Designing a minibinder against a bacterial TNase-like domain

The surface covered by the binder had two parts: the target's greasy N-terminal helix, and a neighbouring patch of strands and loops. The target was a bacterial TNase-like domain-containing protein, and the binder was a 64-residue minibinder. All structures and binding effects described here were computed, and none was measured in a laboratory.

Target sequence: MKKILLIAFLSALSLATKAGGTHPVGFVKRILSPNMLEIELSEGVIKFEILGPDFSQIDSNCSSSLLVQEYCGYIEEIVGNRLVGVALEDASGDLLKGDLTFNGTSLALLLIRDGYLRANTRHNVNHALLIAEEEARCLYKGIWANRRGELEYEKSCMGR

Starting binder: MARIVKIQEVTKNGEKRYLIIFEEDGEKFIFPALLPKEEAKRAYAEYPPASEDPDSFEEFVRRN

Computed backbone of the complex, before any changes:
């Protein structure tokens, strides 16, 4: 009987082909760094790296400054102990990488839309994240707050 | 049809568990439980990778 339950679950996995937050994987157990966290599965924990935002603009140590401390605290507040889905992007090594999904949204999207980070433009560029960055930029959120009054910047938003 | 594209061995307190990653329609999915070896082997047999000459379970895990 248990083998049939496993097969039935795996067969139902096709219903979660759009794993954008309707197929939970586990709970975010701990924030290890701005872009790395632990996810608790049924019988263990895995490490997971967030892709999408450009993390080169933030120190990898959550204790390094008040700003980074606030950032890591924000991540903890929105996903800490939350049931999340996973959009896998890279599974080639021991460290799995991609995005976390919940409540019809994603962690990468929220970070960029709220002006904490820019979208990554180097590899596997995600159009939705570029749109979120443009919105954050033109609403002067977070890292964009001090760009008001710059001519080239203002022109890029006026066609909205 | 779902098929296994990766099995990652995780060791905790001297016990081995297996994370299984499936692929269907070009998208990859994490099975939301770390399986004991025998359950992982059964899953591997039921959803083998797309290969004319698939590795044994042990070889597939080692190639990670």
């Amino acid at each position: 009987m248990k083998k049939i339950l496993l097969i039935a679950f795996l067969s139902a996995l096709s219903l979660a082909t759009k794993a954008g937050g309707t197929h939970p994987v586990g709970f975010v157990k701990r924030i290890l760094s701005p872009n790395m966290l632990e996810i608790e599965l049924s019988e263990g924990v895995i490490k997971f790296e967030i892709l999408g935002p450009d993390f080169s603009q933030i120190d990898s140590n959550c204790s390094s400054s008040l700003l980074v401390q606030e950032y890591c605290g924000y991540i903890e507040e929105i996903v800490g102990n939350r049931l999340v889905g996973v959009a896998l992007e890279d599974a080639s090594g021991d460290l799995l990488k991609g995005d976390l999904t919940f409540n019809g949204t994603s962690l990468a999207l929220l970070l960029i839309r709220d002006g904490y980070l820019r979208a990554n433009t180097r590899h596997n560029v995600n159009h939705a994240l570029l749109i979120a960055e443009e919105e954050a930029r033109c609403l002067y959120k977070g890292i964009w707050a001090n760009r008001r009054g710059e001519l080239e910047y203002e022109k890029s938003c006026m066609g909205r | 049809m779902a098929r296994i594209v990766k099995i990652q061995e995780v060791t905790k307190n001297g016990e081995k568990r297996y994370l299984i990653i499936f692929e269907e329609d070009g998208e990859k999915f994490i099975f939301p439980a770390l399986l004991p070896k025998e359950e992982a082997k059964r899953a591997y047999a039921e959803y083998p990778p797309a290969s004319e000459d698939p590795d044994s379970f042990e070889e597939f895990v080692r190639r990670n």

Each candidate carried one or more swaps and was compared with the baseline, the best design up to that point. Swaps always refer to binder residues, and the partners they touched belong to the target.

The first candidate combined Q8I and A33Q. Q8, on the binder's first strand, hydrogen-bonded to the backbone of target D94, while loop residue A33 grazed L41 and S42. It scored far below the baseline, with no reliable binding pose. Isoleucine cannot make that side-chain hydrogen bond, though the larger residue at 33 could equally have been responsible.

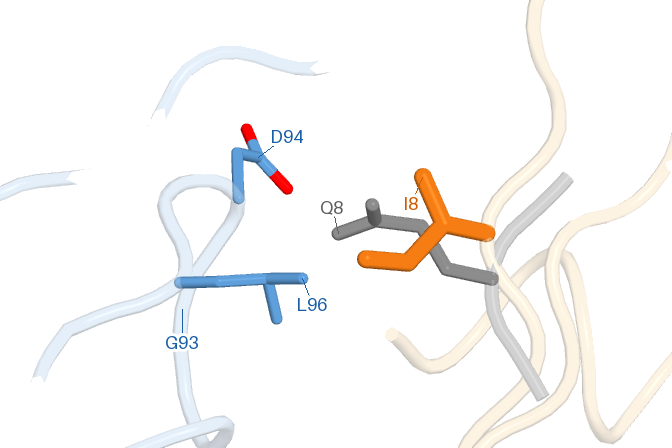
Q8I beside target G93, D94 and L96, with the old side chain gray, the new one orange and target residues blue, as in all the close-ups. In every panel, a dashed line is a polar contact in that particular model; the description keeps to bonds found in a majority of the models.

Next came R17V, E24D, E27D and L34M. On the second strand, R17 formed a salt bridge with target E43, and loop residue L34 lay against L41, E43 and G44. The two glutamates only brushed S14 and T17. Predicted binding was far weaker, and the model could not place the binder with confidence. Losing the salt bridge was one possible cause.

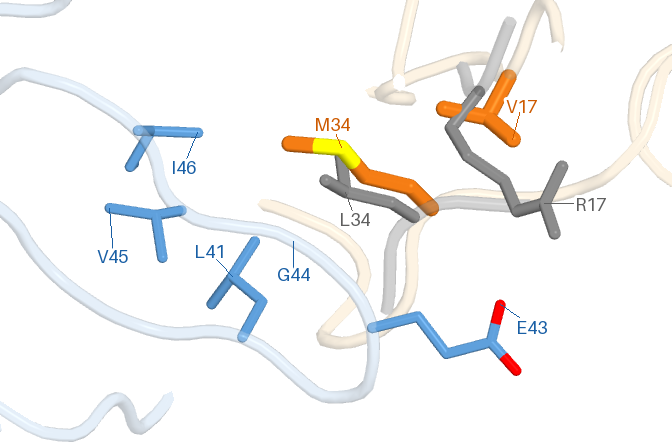
L34M and R17V with target L41, E43, G44, V45 and I46.

L19M, I21L, E27Q and F31P were tried together. Second-strand residues L19 and I21 rested on target I46 and on L88 and L96 respectively, E27 skimmed T17, and loop residue F31 covered L6 and F9. This candidate fell far below the baseline and had no dependable pose. Proline may have hurt by removing an aromatic ring from the helix face and constraining the backbone.

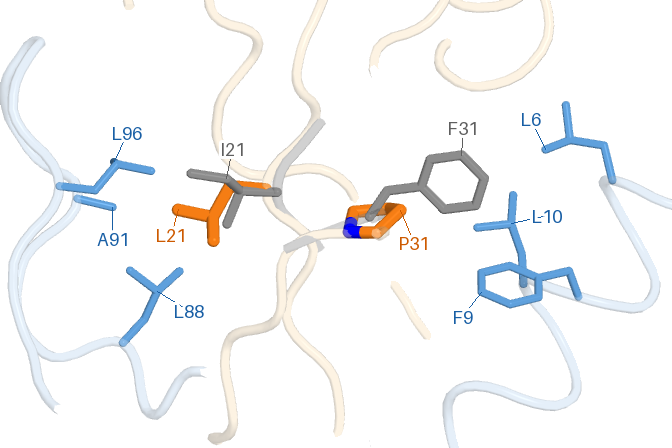
F31P and I21L, laid onto the earlier design's pose, with target L6, F9, L10, L88, A91 and L96.

Another candidate carried Q8M, E27R, K28L and R42A. Q8 had its hydrogen bond to target D94, third-strand residues E27 and K28 lightly touched T17 and the L88/A91 area, and R42 in the binder's helix had no steady partner. It scored above the baseline and replaced it. M8 lay against D94 and L96, L28 against L88, and A42 against M1, while R27 remained marginal. Added nonpolar contact probably helped, although no swap could be credited alone. The Q8 hydrogen bond was evidently dispensable.

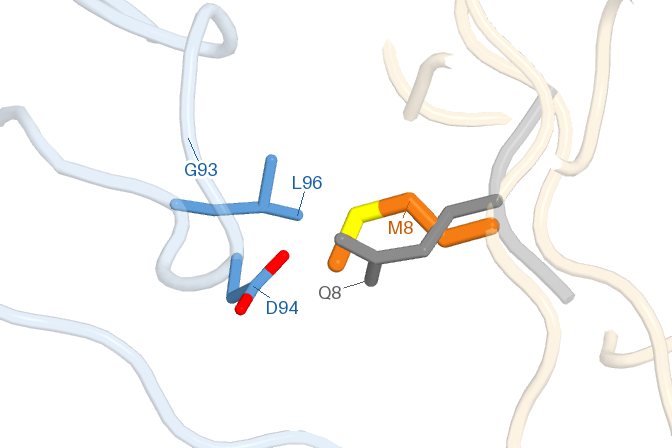
Q8M with target G93, D94 and L96.

K6E, F29W, A33R and E39T followed. First-strand K6 hydrogen-bonded to the target backbone at A91 and G93, and third-strand F29 sat on L13 and H23. A33 was near L41 and S42, and helix residue E39 near K2. The result was predicted to bind far more weakly, with no trustworthy pose. Glutamate cannot donate hydrogen bonds to backbone carbonyls as lysine does, and the bulkier side chains may also have crowded the interface.

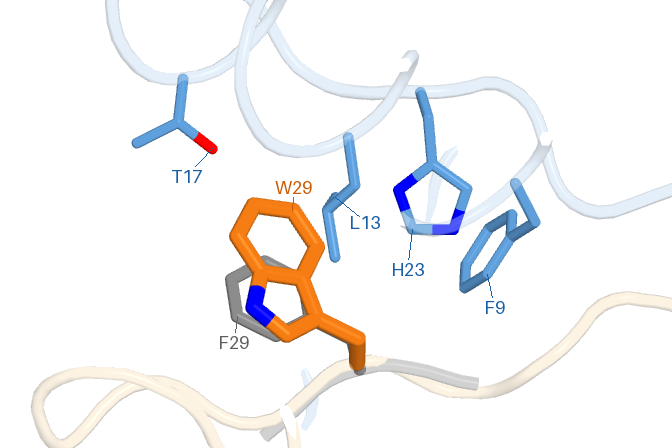
F29W, laid onto the earlier design's pose, with target F9, L13, T17 and H23.

M8R and K12S altered two first-strand residues, which had touched target D94 and L96, and G44, respectively. The pair scored below the baseline. R8 hydrogen-bonded to the backbone of G93 and D94 but left L96, and S12 hardly reached E43 and G44. The new polar contacts apparently did not repay the lost packing.

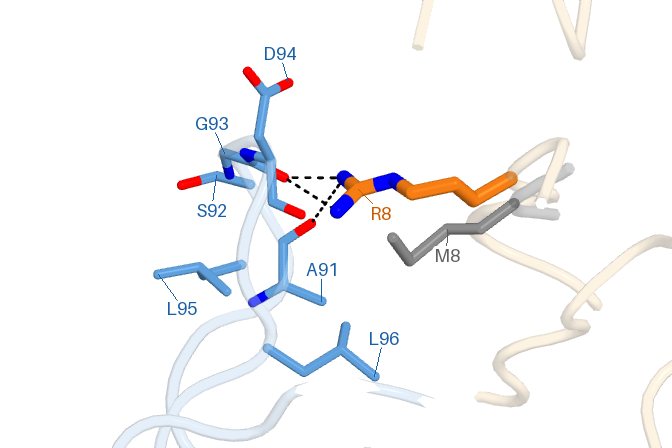
M8R with the target stretch from A91 to L96.

E46Y, on its own, replaced a glutamate in the binder's helix that formed a salt bridge with target K3. Predicted binding weakened. The tyrosine settled against I7 instead, suggesting that the charge pair was worth more here than extra hydrophobic contact.

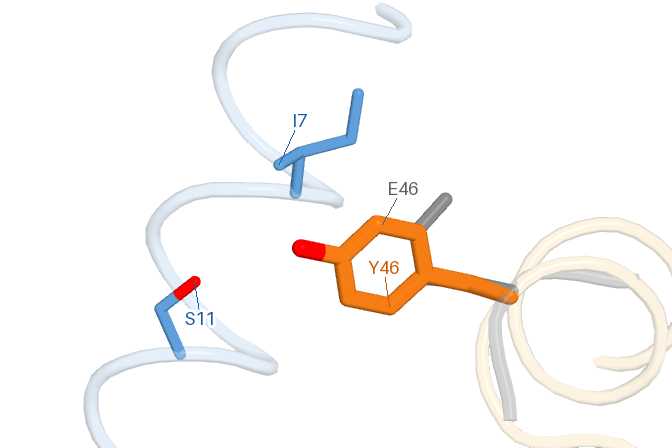
E46Y with target I7 and S11, the old binder laid onto the new pose.

I21Y and L28W put aromatic rings where aliphatic side chains had met target L96 and L88. The candidate scored far below the baseline, and no convincing complex emerged. One or both rings may have been too large for this patch.

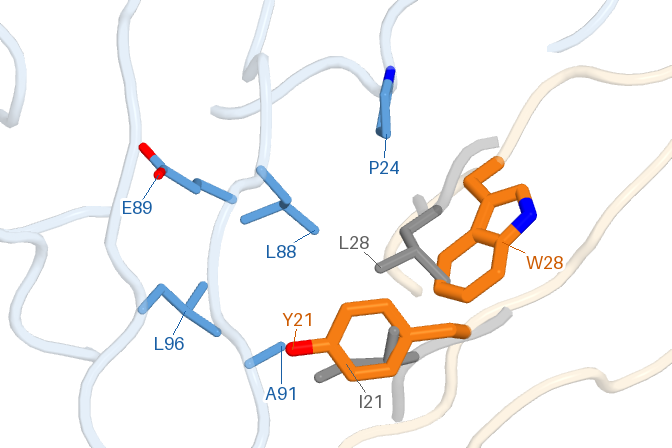
I21Y and L28W with target P24, L88, E89, A91 and L96.

The next set was L19F, E24N, F31L and E39D. L19 had contacted target I46, F31 had covered L5, L6 and F9, and E24 and E39 had grazed L13 and K2. It was predicted to bind far more weakly. Yet F19 spread across L41, G44, V45 and I46, N24 hydrogen-bonded to T17, L31 kept L6 and F9, and D39 met K2. Binder M8 lost D94, and I30 and P32 lost V25, but the contacts did not clearly explain so large a drop.

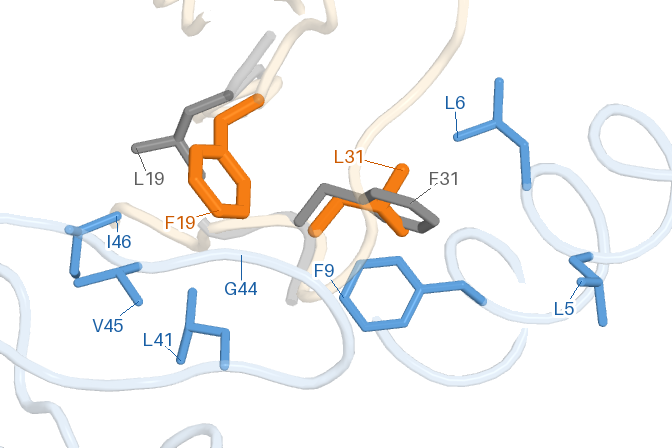
L19F and F31L with target L5, L6, F9, L41, G44, V45 and I46.

F22W, F29Y, P32R and E39Q mostly concerned residues facing the target's helix. Second-strand F22 lay on L6, F9 and L10, F29 on L13 and H23, and loop residue P32 on F9 and V25, with E39 close to K2. The score fell far below the baseline, leaving the pose uncertain. Larger, more polar side chains probably suited this greasy surface poorly.

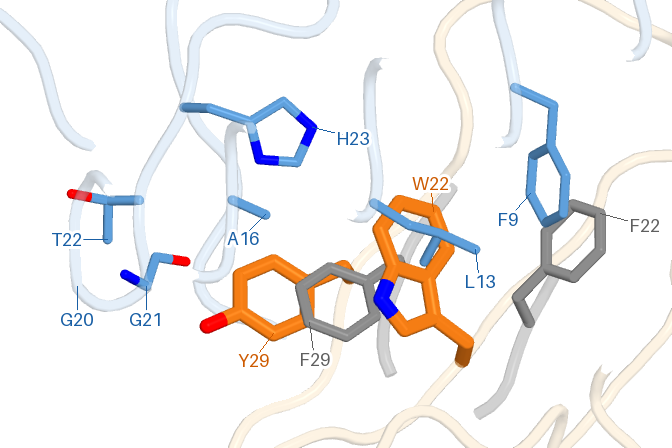
F29Y and F22W with target residues including F9, L13, A16 and H23.

M8V, R27K, E39D and N64R came next. M8 rested on target D94 and L96, whereas R27, E39 and the terminal N64 only skirted T17, K2 and D94. Predicted binding was again far weaker, without a credible pose. As with Q8I, a beta-branched side chain at 8 may have lacked reach, but neither swap was tested alone.

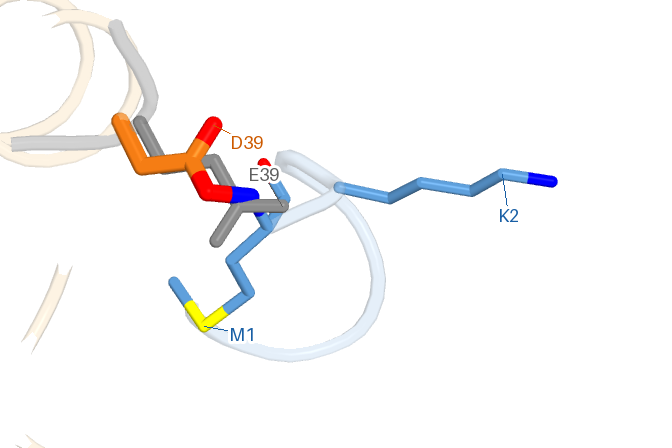
E39D with target M1 and K2.

I30L was paired with F31Y. Third-strand I30 touched target V25 and made a backbone hydrogen bond to H23, while F31 covered L5, L6 and F9. The candidate scored about level with the baseline and was not kept. L30 touched V25 and V86, and Y31 retained L6 and F9, so both seemed to be workable substitutes.

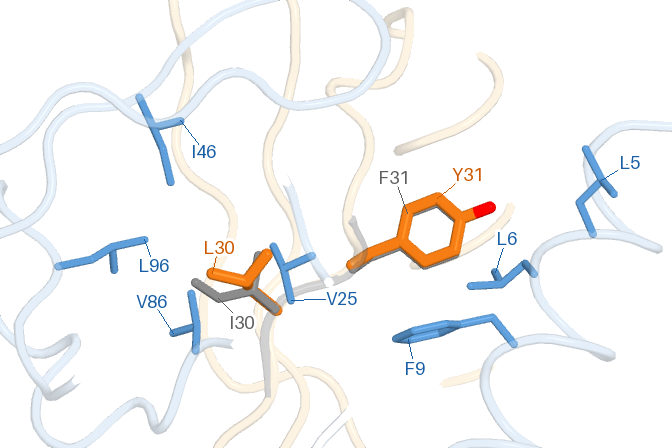
I30L and F31Y with target L5, L6, F9, V25, I46, V86 and L96.

R17Q and Y47L changed an arginine that now only brushed target E43 and a loop tyrosine lying on L6 and L10. Together they scored far below the baseline, and the binder could not be placed reliably. Losing the ring against the helix was a plausible cause, though losing the charge may also have mattered.

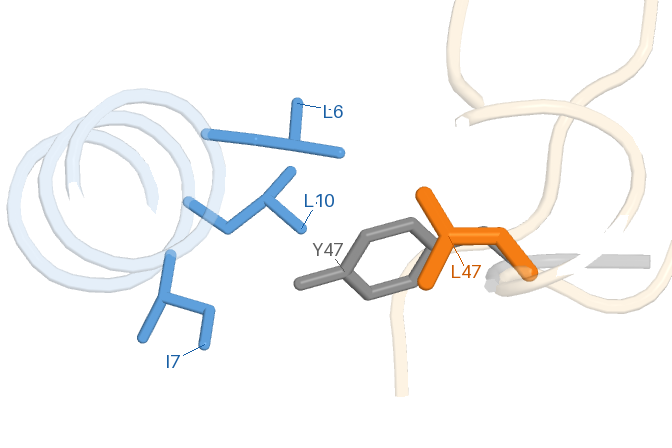
Y47L with target L6, I7 and L10.

F31Y was then tried alone, adding a hydroxyl to the ring that covered target L5, L6 and F9. Predicted binding was essentially unchanged, and the baseline stayed. Y31 lost L5 but held L6 and F9, which were probably the more important partners.

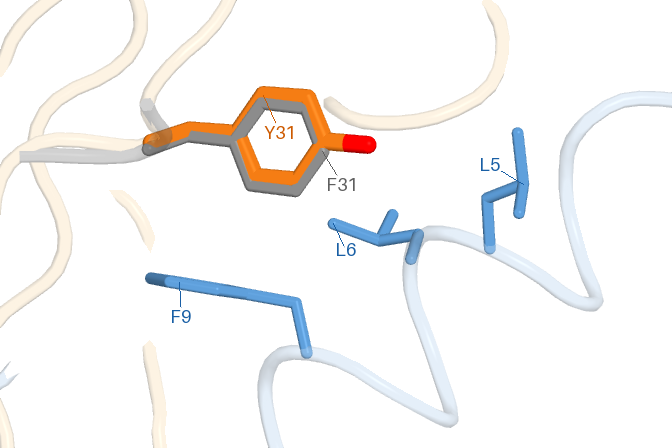
F31Y with target L5, L6 and F9.

K12Y and I30F introduced rings where the old side chains had touched target G44 and V25. This candidate was predicted to bind more tightly and became the baseline. Y12 lay on G44 and V45, and F30 reached P24, L41 and V86. Binder R27, L28 and F29 also gained contacts, although I21, F31 and P32 lost some. Fuller coverage of the nonpolar patch was a likely reason, with the credit unresolved between the swaps.

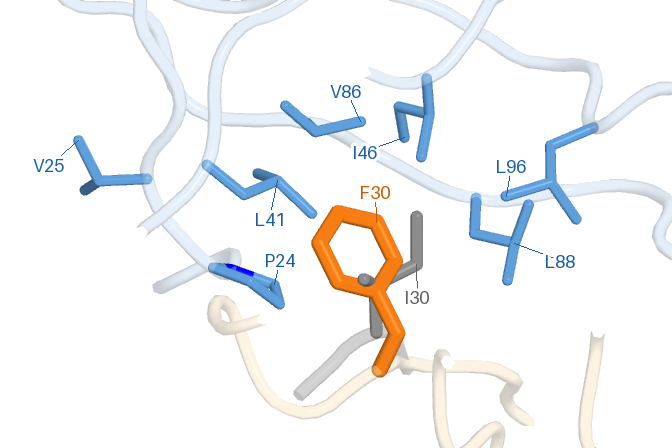
I30F with target P24, V25, L41, I46, V86, L88 and L96.

L28M and L34M exchanged two leucines for methionine. L28 had met target L88 and D90, and L34 had run along E43 to I46, with a backbone hydrogen bond to S42. The pair scored below the baseline. M28 added E89 and A91, while M34 kept the hydrogen bond but lost V45 and I46. The more flexible side chains may have packed less firmly.

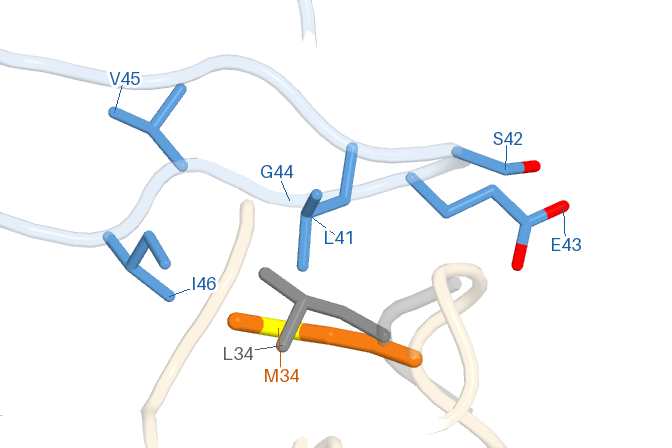
L34M with the target stretch from L41 to I46.

F31Y was also tested on this baseline, where F31 touched target L6 and F9. It scored much the same and was set aside. Y31 kept both partners, again suggesting room for a hydroxyl, although binder E46 no longer packed against K3.

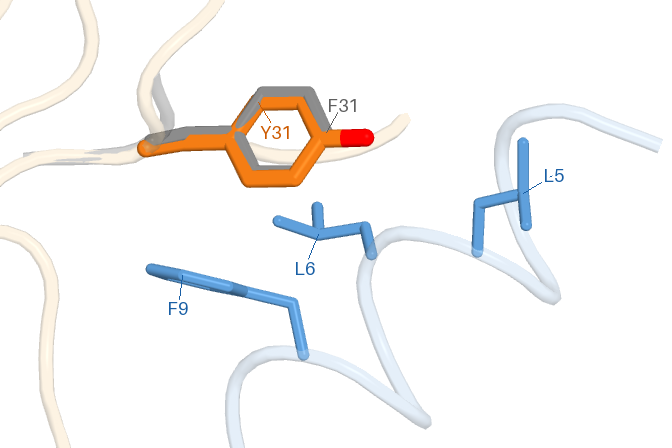
F31Y with target L5, L6 and F9.

D25A, L28I, F30M and N64S were combined. Loop residue D25 had a salt bridge with target K18, L28 touched L88 and D90, F30 touched P24, L41 and V86, and N64 grazed S92. Predicted binding was weaker. A25 and S64 had no steady partners, I28 added E89, and M30 traded L41 for I46. The missing salt bridge or the missing ring could have accounted for the decline.

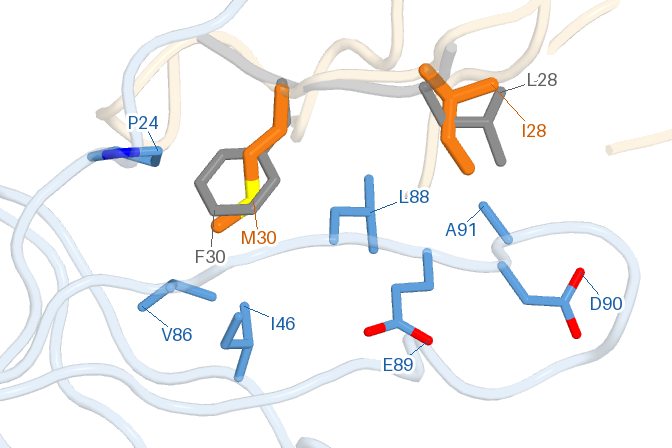
F30M and L28I with target P24, I46, V86, L88, E89, D90 and A91, the old binder laid onto the new pose.

V10G removed a first-strand side chain that had only just reached target V45. It scored above the baseline and was carried forward. G10 had no steady contact itself, but binder F30 gained I46 and P32 gained a backbone hydrogen bond to S42. L34 shifted its backbone hydrogen bond from S42 to E43 and let go of V45 and I46. The gain was probably indirect, with the smaller residue allowing nearby parts of the binder to settle differently.

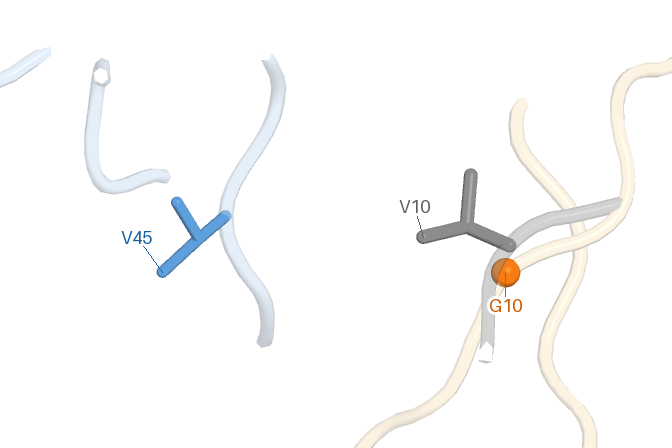
V10G with target V45.

That design was the best overall. It carried Q8M, V10G, K12Y, E27R, K28L, I30F and R42A, had a confidently modelled interface, and was predicted to bind far more tightly than the starting binder.

Final binder: MARIVKIMEGTYNGEKRYLIIFEEDGRLFFFPALLPKEEAKAAYAEYPPASEDPDSFEEFVRRN

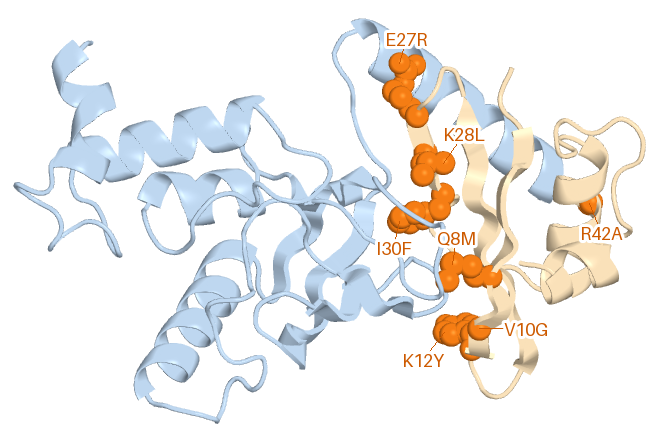
The whole final complex, with the target pale blue, the binder pale orange and the side chains that differ from the start as orange spheres.

The predictions favored a binder with aromatic rings against the target's helix: F22, F29, F31 and Y47 covered L6, F9, L10 and L13, and tyrosine served equally well at 31. On the neighbouring patch they favored a ring at binder position 30 against P24, L41, I46 and V86, leucine at 28 against L88, methionine at 8 against L96, and tyrosine at 12 over E43 and G44, although these arrived in combinations. Binder P32 and L34 supplied backbone hydrogen bonds to S42 and E43, and glycine was preferred to valine at 10.

Around the edges, the favored design kept binder K6 against the target backbone at A91 to G93, and paired R17 with E43, E39 with K2, and E46 with K3. The clearest thing to avoid was trading the glutamate at 46 for tyrosine. On the weaker evidence of combined swaps, the predictions also disfavored tryptophan at 22, 28 or 29, beta-branched residues or arginine at 8, methionine at 34, loss of the charge at 6 or 17, and removal of the rings at 30, 31 or 47.